An arginine on a helix of the target, an anti-sigma factor antagonist from Armatimonadota, offered a long, positively charged side chain to an approaching nanobody. Nearby lay leucines, a valine and several polar and charged groups.

The target sequence was: MTLKTRKIDEVMIVGVPGPNLDISSSDAFKIAMAPILASDRKVVLDLGDVEFMDSSALGSFLTCLRQLNAAGGDMKLCRMRKTIRNLFELVRMHRVFEILDTADEAAASFR

The starting nanobody sequence was: QVQLQESGGGLVQPGGSLRLSCAASGTGVRLYAMGWYRQAPGKERELVASIYVRDDTEYAESVEGRFTISRDNVKNTLYLQMNSLKPEDTAMYYCRDDLRDSWGQGTQVTVSS

Computed backbone of the complex, before any changes:
């Protein structure tokens, strides 16, 4: 899995490839995230290309957040499609993750 | 690993007030989804109040309008302001970090005349 990365100021913006992020790709996602979690403390996942997620993908996001939090960092989400936002609200993940409309807004929220 | 320590419990008369605190310590501590729970003798532990990542809150019906959950993200401290206390509020009160599934040791609140 290849993640598209860029920085806005000191915030690492990580583009998650779609359309599916599920049990078949969640291990590859965690492996690809590992160097980013090792080097950066302010991380944003851009989900604009993601059309489907399952419980394994949600678990992977929680694992990433826990790792960042242990290192004094944080992870936020942006550009979430409505179907994914509805899933997050159904399973109450919007209570844990801050979700913003754009990468710029998400990066600004770290200030 | 986060450690949670509650304080502020005590003995209070009906109608009185108490403010509970939950100090979070440890490497990389940030407060996201947190909650206050209580357990009275012989009863199951129940949720009292929750506060989420954008500061939206939820309350048990039995405490709504009387209790207020809040937090200080600079001090990494969770609070529960308890007003108009009743004898049925008597319990051990615990804070919980939902992200880490971590619990404090609890602080006793006793409401009696």
């Amino acid at each position: 899995m290849t993640l598209k990365t860029r920085k806005i100021d000191e915030v690492m913006i990580v583009g998650v490839p779609g359309p599916n992020l599920d049990i078949s790709s969640s291990d590859a996602f965690k492996i690809a995230m590992a160097p980013i979690l090792a080097s950066d403390r302010k991380v944003v996942l851009d989900l604009g290309d993601v059309e489907f997620m399952d419980s394994s993908a949600l678990g992977s996001f929680l694992t990433c957040l826990r790792q960042l939090n242990a290192a004094g960092g944080d992870m936020k989400l942006c550009r979430m499609r409505k179907t994914i936002r509805n899933l997050f609200e159904l399973v109450r993940m919007h209570r844990v993750f801050e979700i913003l409309d754009t990468a710029d807004e998400a990066a600004a929220s770290f200030r | 690993q986060v450690q949670l320590q509650e304080s502020g419990g005590g003995l209070v008369q009906p109608g009185g007030s108490l403010r509970l605190s939950c100090a979070a310590s440890g490497t990389g501590v940030r407060l996201y989804a947190m909650g206050w729970y209580r357990q009275a003798p012989g009863k199951e532990r129940e949720l009292v109040a929750s506060i989420y990542v954008r500061d939206d809150t939820e309350y048990a019906e039995s405490v709504e309008g009387r209790f207020t959950i809040s937090r200080d993200n600079v001090k990494n401290t969770l609070y529960l302001q308890m007003n108009s206390l009743k004898p049925e509020d008597t319990a051990m009160y615990y804070c919980r970090d939902d992200l880490r599934d971590s619990w404090g040791q609890g602080t006793q609140v006793t409401v009696s005349s």

All structures and outcomes here were computed, so they are predictions of binding rather than measurements. Residues are numbered sequentially along each chain, not by an antibody scheme.

At the start, the binder's CDR2 met that arginine, R95, through hydrogen bonds from Y52 and the V53 backbone and a salt bridge from E58. In CDR1, R30 and Y32 engaged the target's D74. In CDR3, L99 rested against the target's L65 and R66, and R100 hydrogen-bonded to its N69. Each step altered the best design so far, called the reference, which was initially this nanobody.

The first step changed Y to F at position 32 and A to L at position 33, and gave a predicted loss. The binder's Y32 had lain against the target's L65, N69 and D74 and hydrogen-bonded to D74, while A33 only grazed R95 and V96. The variant had no reliable pose. Phenylalanine lacks the hydroxyl and leucine needs more room than alanine, so either could have been responsible.

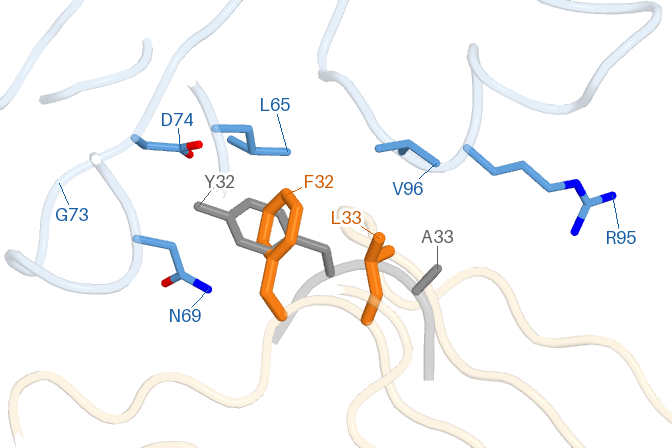
Y to F at position 32 and A to L at position 33 are shown near L65, D74, R95 and V96, with old side chains gray, new ones orange and target residues blue. The close-ups each come from a single predicted structure, whose polar contacts are dashed; a bond that most other predictions lack is treated as absent in the text.

Changing Y to D at position 52 produced a large predicted gain. Aspartate kept the tyrosine's packing against the target's R95 but not its hydrogen bond. Around it, the binder's D98 formed a salt bridge with R95, A33 packed against that arginine, and E58 moved its salt bridge to the target's R92. A smaller, acidic residue probably let these neighbors settle around the arginines. This variant became the reference.

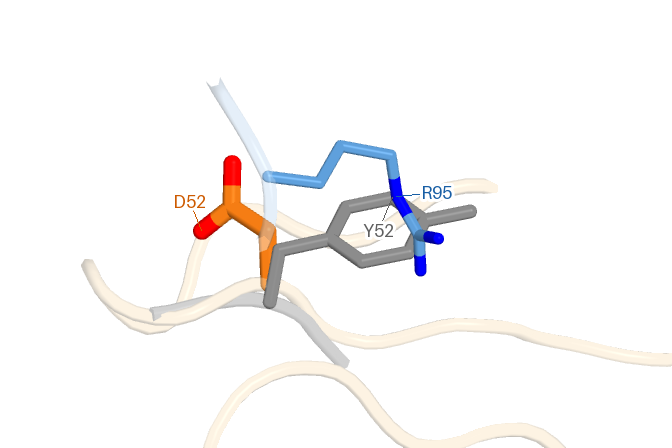
Y to D at position 52 is shown beside the target's R95.

Next came D to E at position 98 and R to K at position 100, which together brought a predicted gain. Both kept their predecessors' interactions, a salt bridge with the target's R95 and a hydrogen bond to its N69, respectively. The binder's Y32 added contact with the target's V96, while G28 lost a backbone hydrogen bond to N69. These small shifts did not clearly explain the gain. Both substitutions were carried forward.

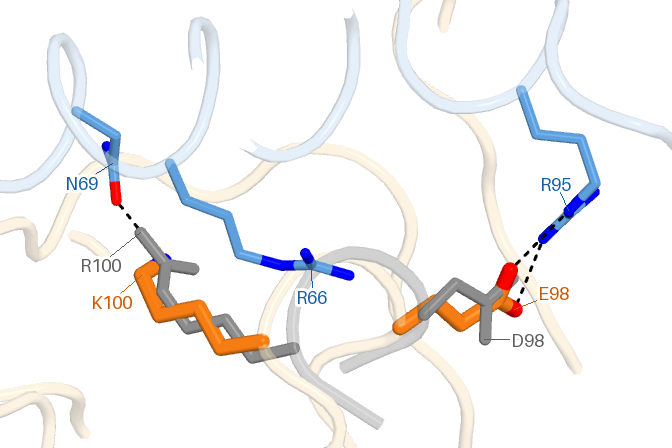
D to E at position 98 and R to K at position 100 are shown with the target's R66, N69 and R95.

Pairing Y to I at position 32 with R to I at position 54 led to a large predicted loss, with no dependable pose. The binder's R54 had sat near the target's R85, so removing its charge might have eased a repulsion. Isoleucine at 32, however, could not replace the tyrosine's hydrogen bond to D74. The two effects could not be separated.

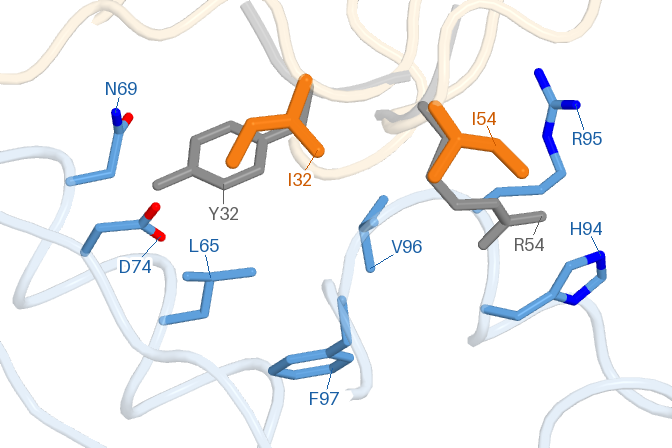
Y to I at position 32 and R to I at position 54 are laid onto the earlier pose, with the target's L65, D74 and V96.

G to R at position 28 and R to G at position 54 also gave a large predicted loss. The binder's G28 had just brushed the target's N69 and A70, and R54 again gave up its place near R85. No convincing pose remained. Adding or removing a glycine can reshape a loop, but the earlier contacts did not explain this result.

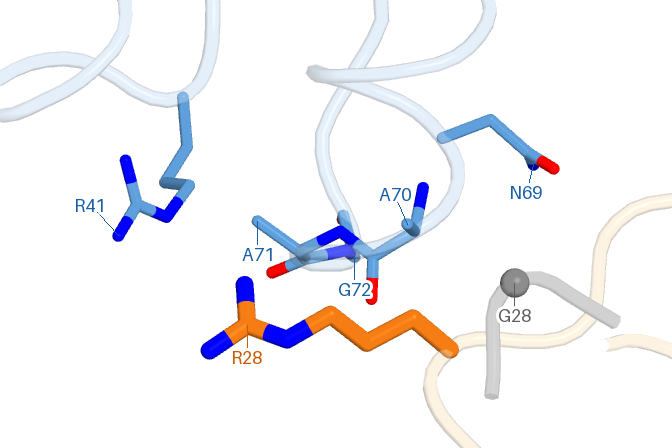
G to R at position 28 is laid onto the earlier pose near the target's N69, A70 and G72.

A step combining Y to H at position 32 with L to I at position 99 ended in a predicted loss. Isoleucine kept the leucine's contact with the target's L65 and its backbone hydrogen bond to R66, but packed on V96 instead of R66. Histidine scarcely reached N69 and D74, giving up the tyrosine's packing and hydrogen bond. The binder's R30 and E98 lost their salt bridges, although D52 gained one with R95. A weakened hold on D74 was a plausible cause.

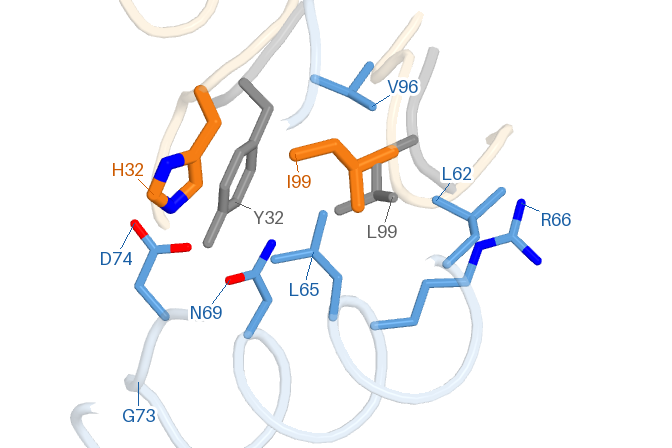
Y to H at position 32 and L to I at position 99 are shown with the target's L65, R66, N69 and D74.

Substituting R to H at position 30 and V to W at position 53 caused a large predicted loss and left the pose uncertain. The binder's R30 had formed a salt bridge with the target's D74, which a shorter, mostly neutral histidine would be unlikely to keep. V53 had fitted against R95 and V96, where tryptophan may have been too bulky to preserve the backbone hydrogen bond with R95.

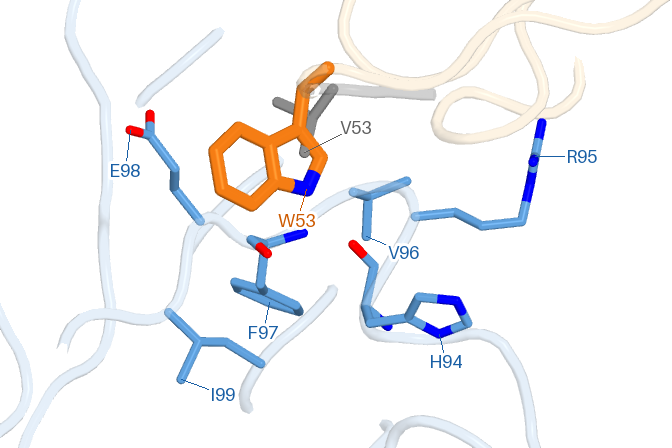
V to W at position 53 is laid onto the earlier pose beside the target's R95, V96 and E98.

On its own, L to N at position 99 resulted in a large predicted loss. The leucine had packed against the target's L65 and R66, and the asparagine variant could not be placed with confidence. Since the two side chains are similar in size, the result suggested that this patch needed a nonpolar surface.

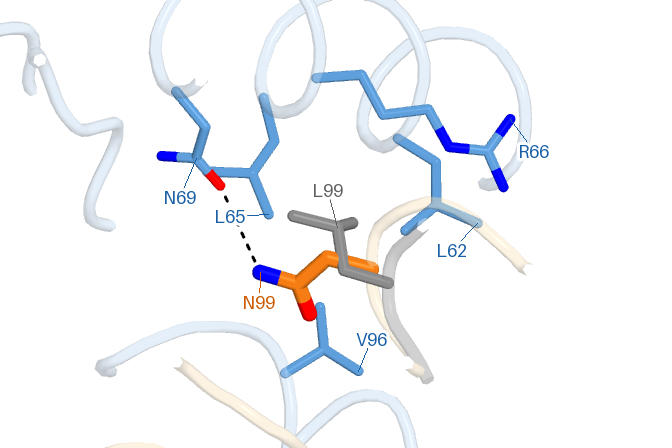
L to N at position 99 is shown near the target's L62, L65 and R66.

The combination of Y to V at position 32 and L to D at position 99 likewise yielded a large predicted loss and no trustworthy pose. Valine removed the ring and hydroxyl that had met the target's L65, V96 and D74. Aspartate put a charge where leucine had touched L65, and the nearby R66 apparently did not compensate.

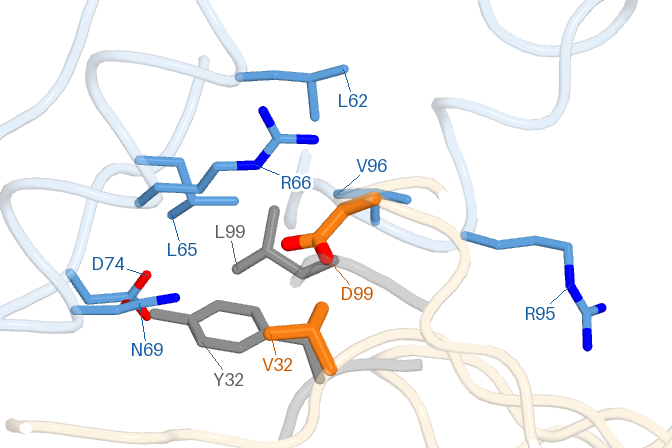
Y to V at position 32 and L to D at position 99 are shown with the target's L65, R66, D74 and V96.

The next step made just one substitution, Y to L at position 32, and the predicted loss was large. Leucine only grazed the target's N69, without the tyrosine's packing or its bond to D74. At R95, salt bridges from the binder's D52 and E58 replaced that from E98. Hydrophobicity alone was evidently insufficient here, and the tyrosine's reach and hydroxyl probably both mattered.

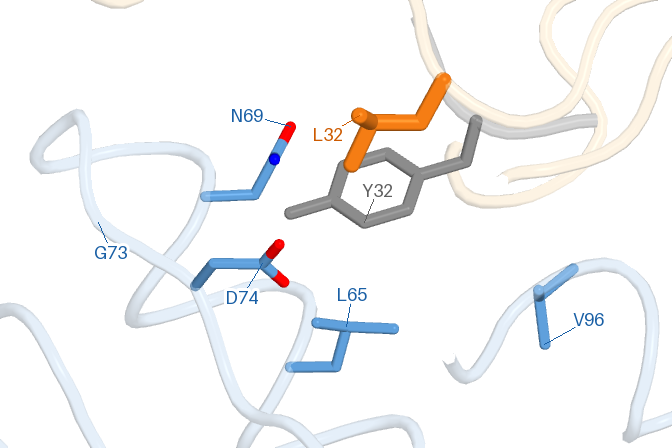
Y to L at position 32 is shown among the target's L65, N69, D74 and V96.

With S to W at position 50 and R to S at position 54, the design suffered a large predicted loss and had no credible pose. The binder's S50 had hydrogen-bonded to the target's R95, a spot that an indole ring may have crowded. R54 had again been near R85, but its removal was never tested alone, so its role stayed unclear.

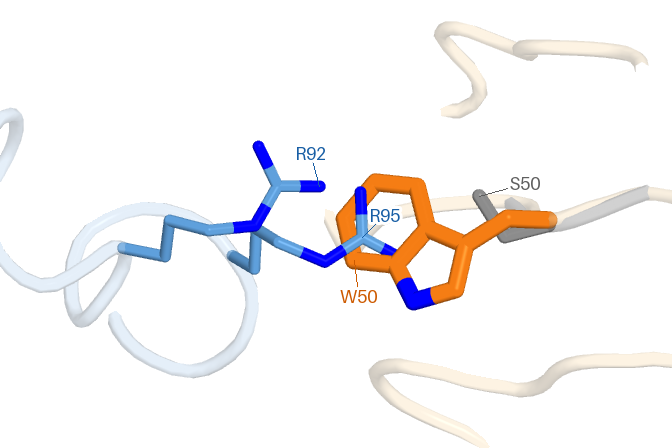
S to W at position 50 is laid onto the earlier pose beside the target's R92 and R95.

S to R at position 50 with D to P at position 52 registered a large predicted loss. Both original residues had touched the target's R95, serine by a hydrogen bond and aspartate by packing, and the variant found no reliable pose. It added positive charge and removed negative charge near two target arginines, which probably repelled them. Proline may also have strained CDR2.

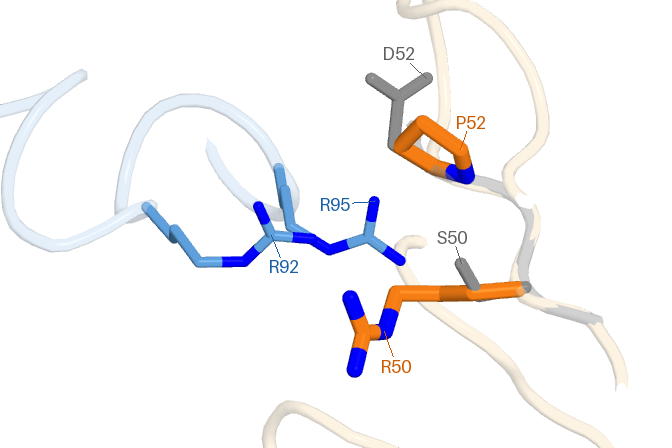
S to R at position 50 and D to P at position 52 are laid onto the earlier pose near the target's R92 and R95.

Changing G to I at position 28 and Y to D at position 32 gave a predicted loss. Isoleucine packed against the target's A71 and G72, where glycine had made little contact, but aspartate retained only a faint touch on N69. The binder's D52 took over the R95 salt bridge from E98, and K100 lost its bond to N69. The new contacts seemingly did not make up for the missing tyrosine.

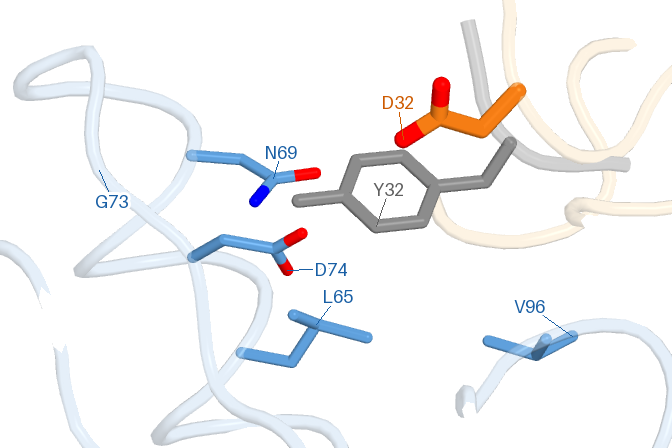
Y to D at position 32 is shown with the target's L65, N69 and D74.

S to E at position 50 together with L to Y at position 99 delivered a predicted gain. Where serine had hydrogen-bonded to the target's R95, glutamate formed salt bridges with both R92 and R95. Tyrosine kept the leucine's packing on L65 and R66, extended it to L62 and V96, and hydrogen-bonded to N69 and the R66 backbone. The binder's E98 also reached R92 and Y32 bonded to N69, as E58 and K100 let go of those partners. Charge pairing and broader packing could each have helped, and the pair entered the reference.

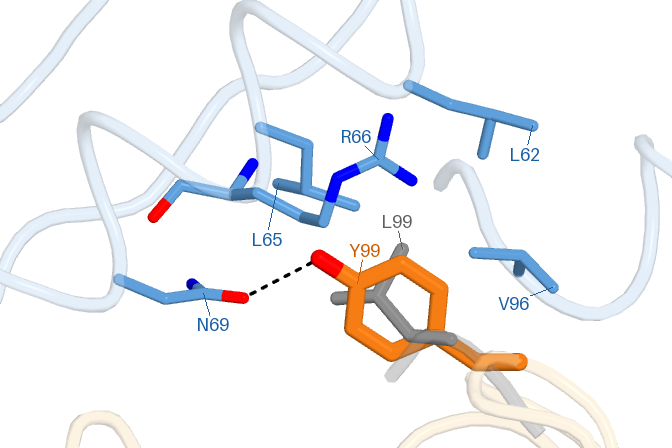
L to Y at position 99 is shown against the target's L62, L65, R66, N69 and V96.

A large predicted loss followed D to Y at position 52 and E to N at position 98. The binder's D52 had packed on the target's R95, and E98 had bridged R92 and R95. No dependable pose survived, plausibly because two negative charges had been taken from beside the arginines.

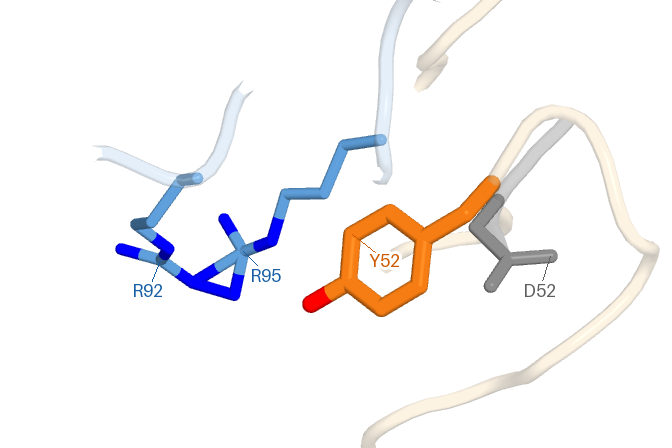
D to Y at position 52 is shown near the target's R92 and R95.

Reverting E to D at position 98 by itself incurred a large predicted loss. Aspartate kept the salt bridge with the target's R95 but lost the one with R92, along with the packing on R95. The charge was unchanged, so glutamate's extra methylene apparently supplied the reach to engage both arginines in this design.

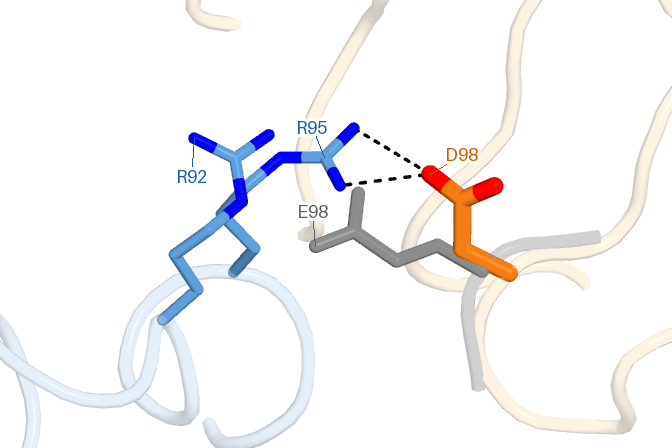
E to D at position 98 is shown with the target's R92 and R95.

Y to K at position 32 and I to Y at position 51 produced a large predicted loss, without a convincing pose. Lysine might have paired with the target's D74, but it lacked the ring that had packed on L65 and V96. The binder's I51 had bonded to R95 through its backbone, which a larger side chain may have displaced.

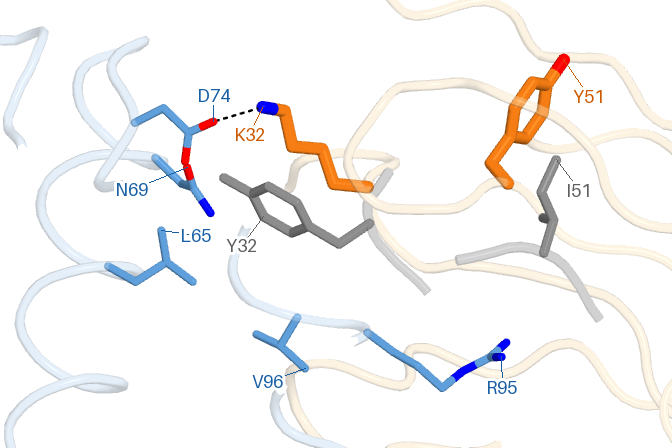
Y to K at position 32 and I to Y at position 51 are shown with the target's L65, D74 and R95.

The best design overall therefore carried E50, D52, E98, Y99 and K100. It showed a large predicted gain over the start, and its interface was modelled with confidence.

Its sequence was: QVQLQESGGGLVQPGGSLRLSCAASGTGVRLYAMGWYRQAPGKERELVAEIDVRDDTEYAESVEGRFTISRDNVKNTLYLQMNSLKPEDTAMYYCRDEYKDSWGQGTQVTVSS

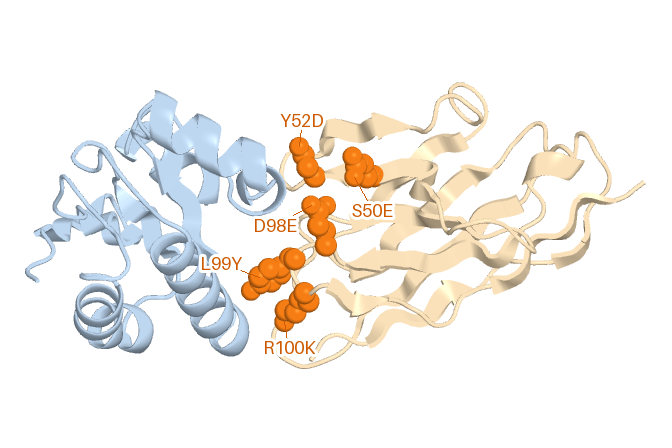
The whole final complex is shown with the target pale blue, the binder pale orange and side chains that differ from the start as orange spheres.

The predictions favored a binder that surrounded the target's R95 with acidic side chains. Glutamates at binder positions 50 and 98 reached both R92 and R95, a compact aspartate suited 52, and the backbone at 51 and 53 added hydrogen bonds. Tyrosines at 32 and 99 covered the target's L65 and V96 while bonding to polar neighbors, and the binder's R30 paired with the target's D74. The predictions disfavored every tested replacement of Y32, small polar residues at 99, and shortening E98 once E50 and Y99 were present. Less certainly, because those substitutions came in pairs, they also argued against extra bulk at 33, 50, 51 or 53 and against positive charge facing the target's arginines.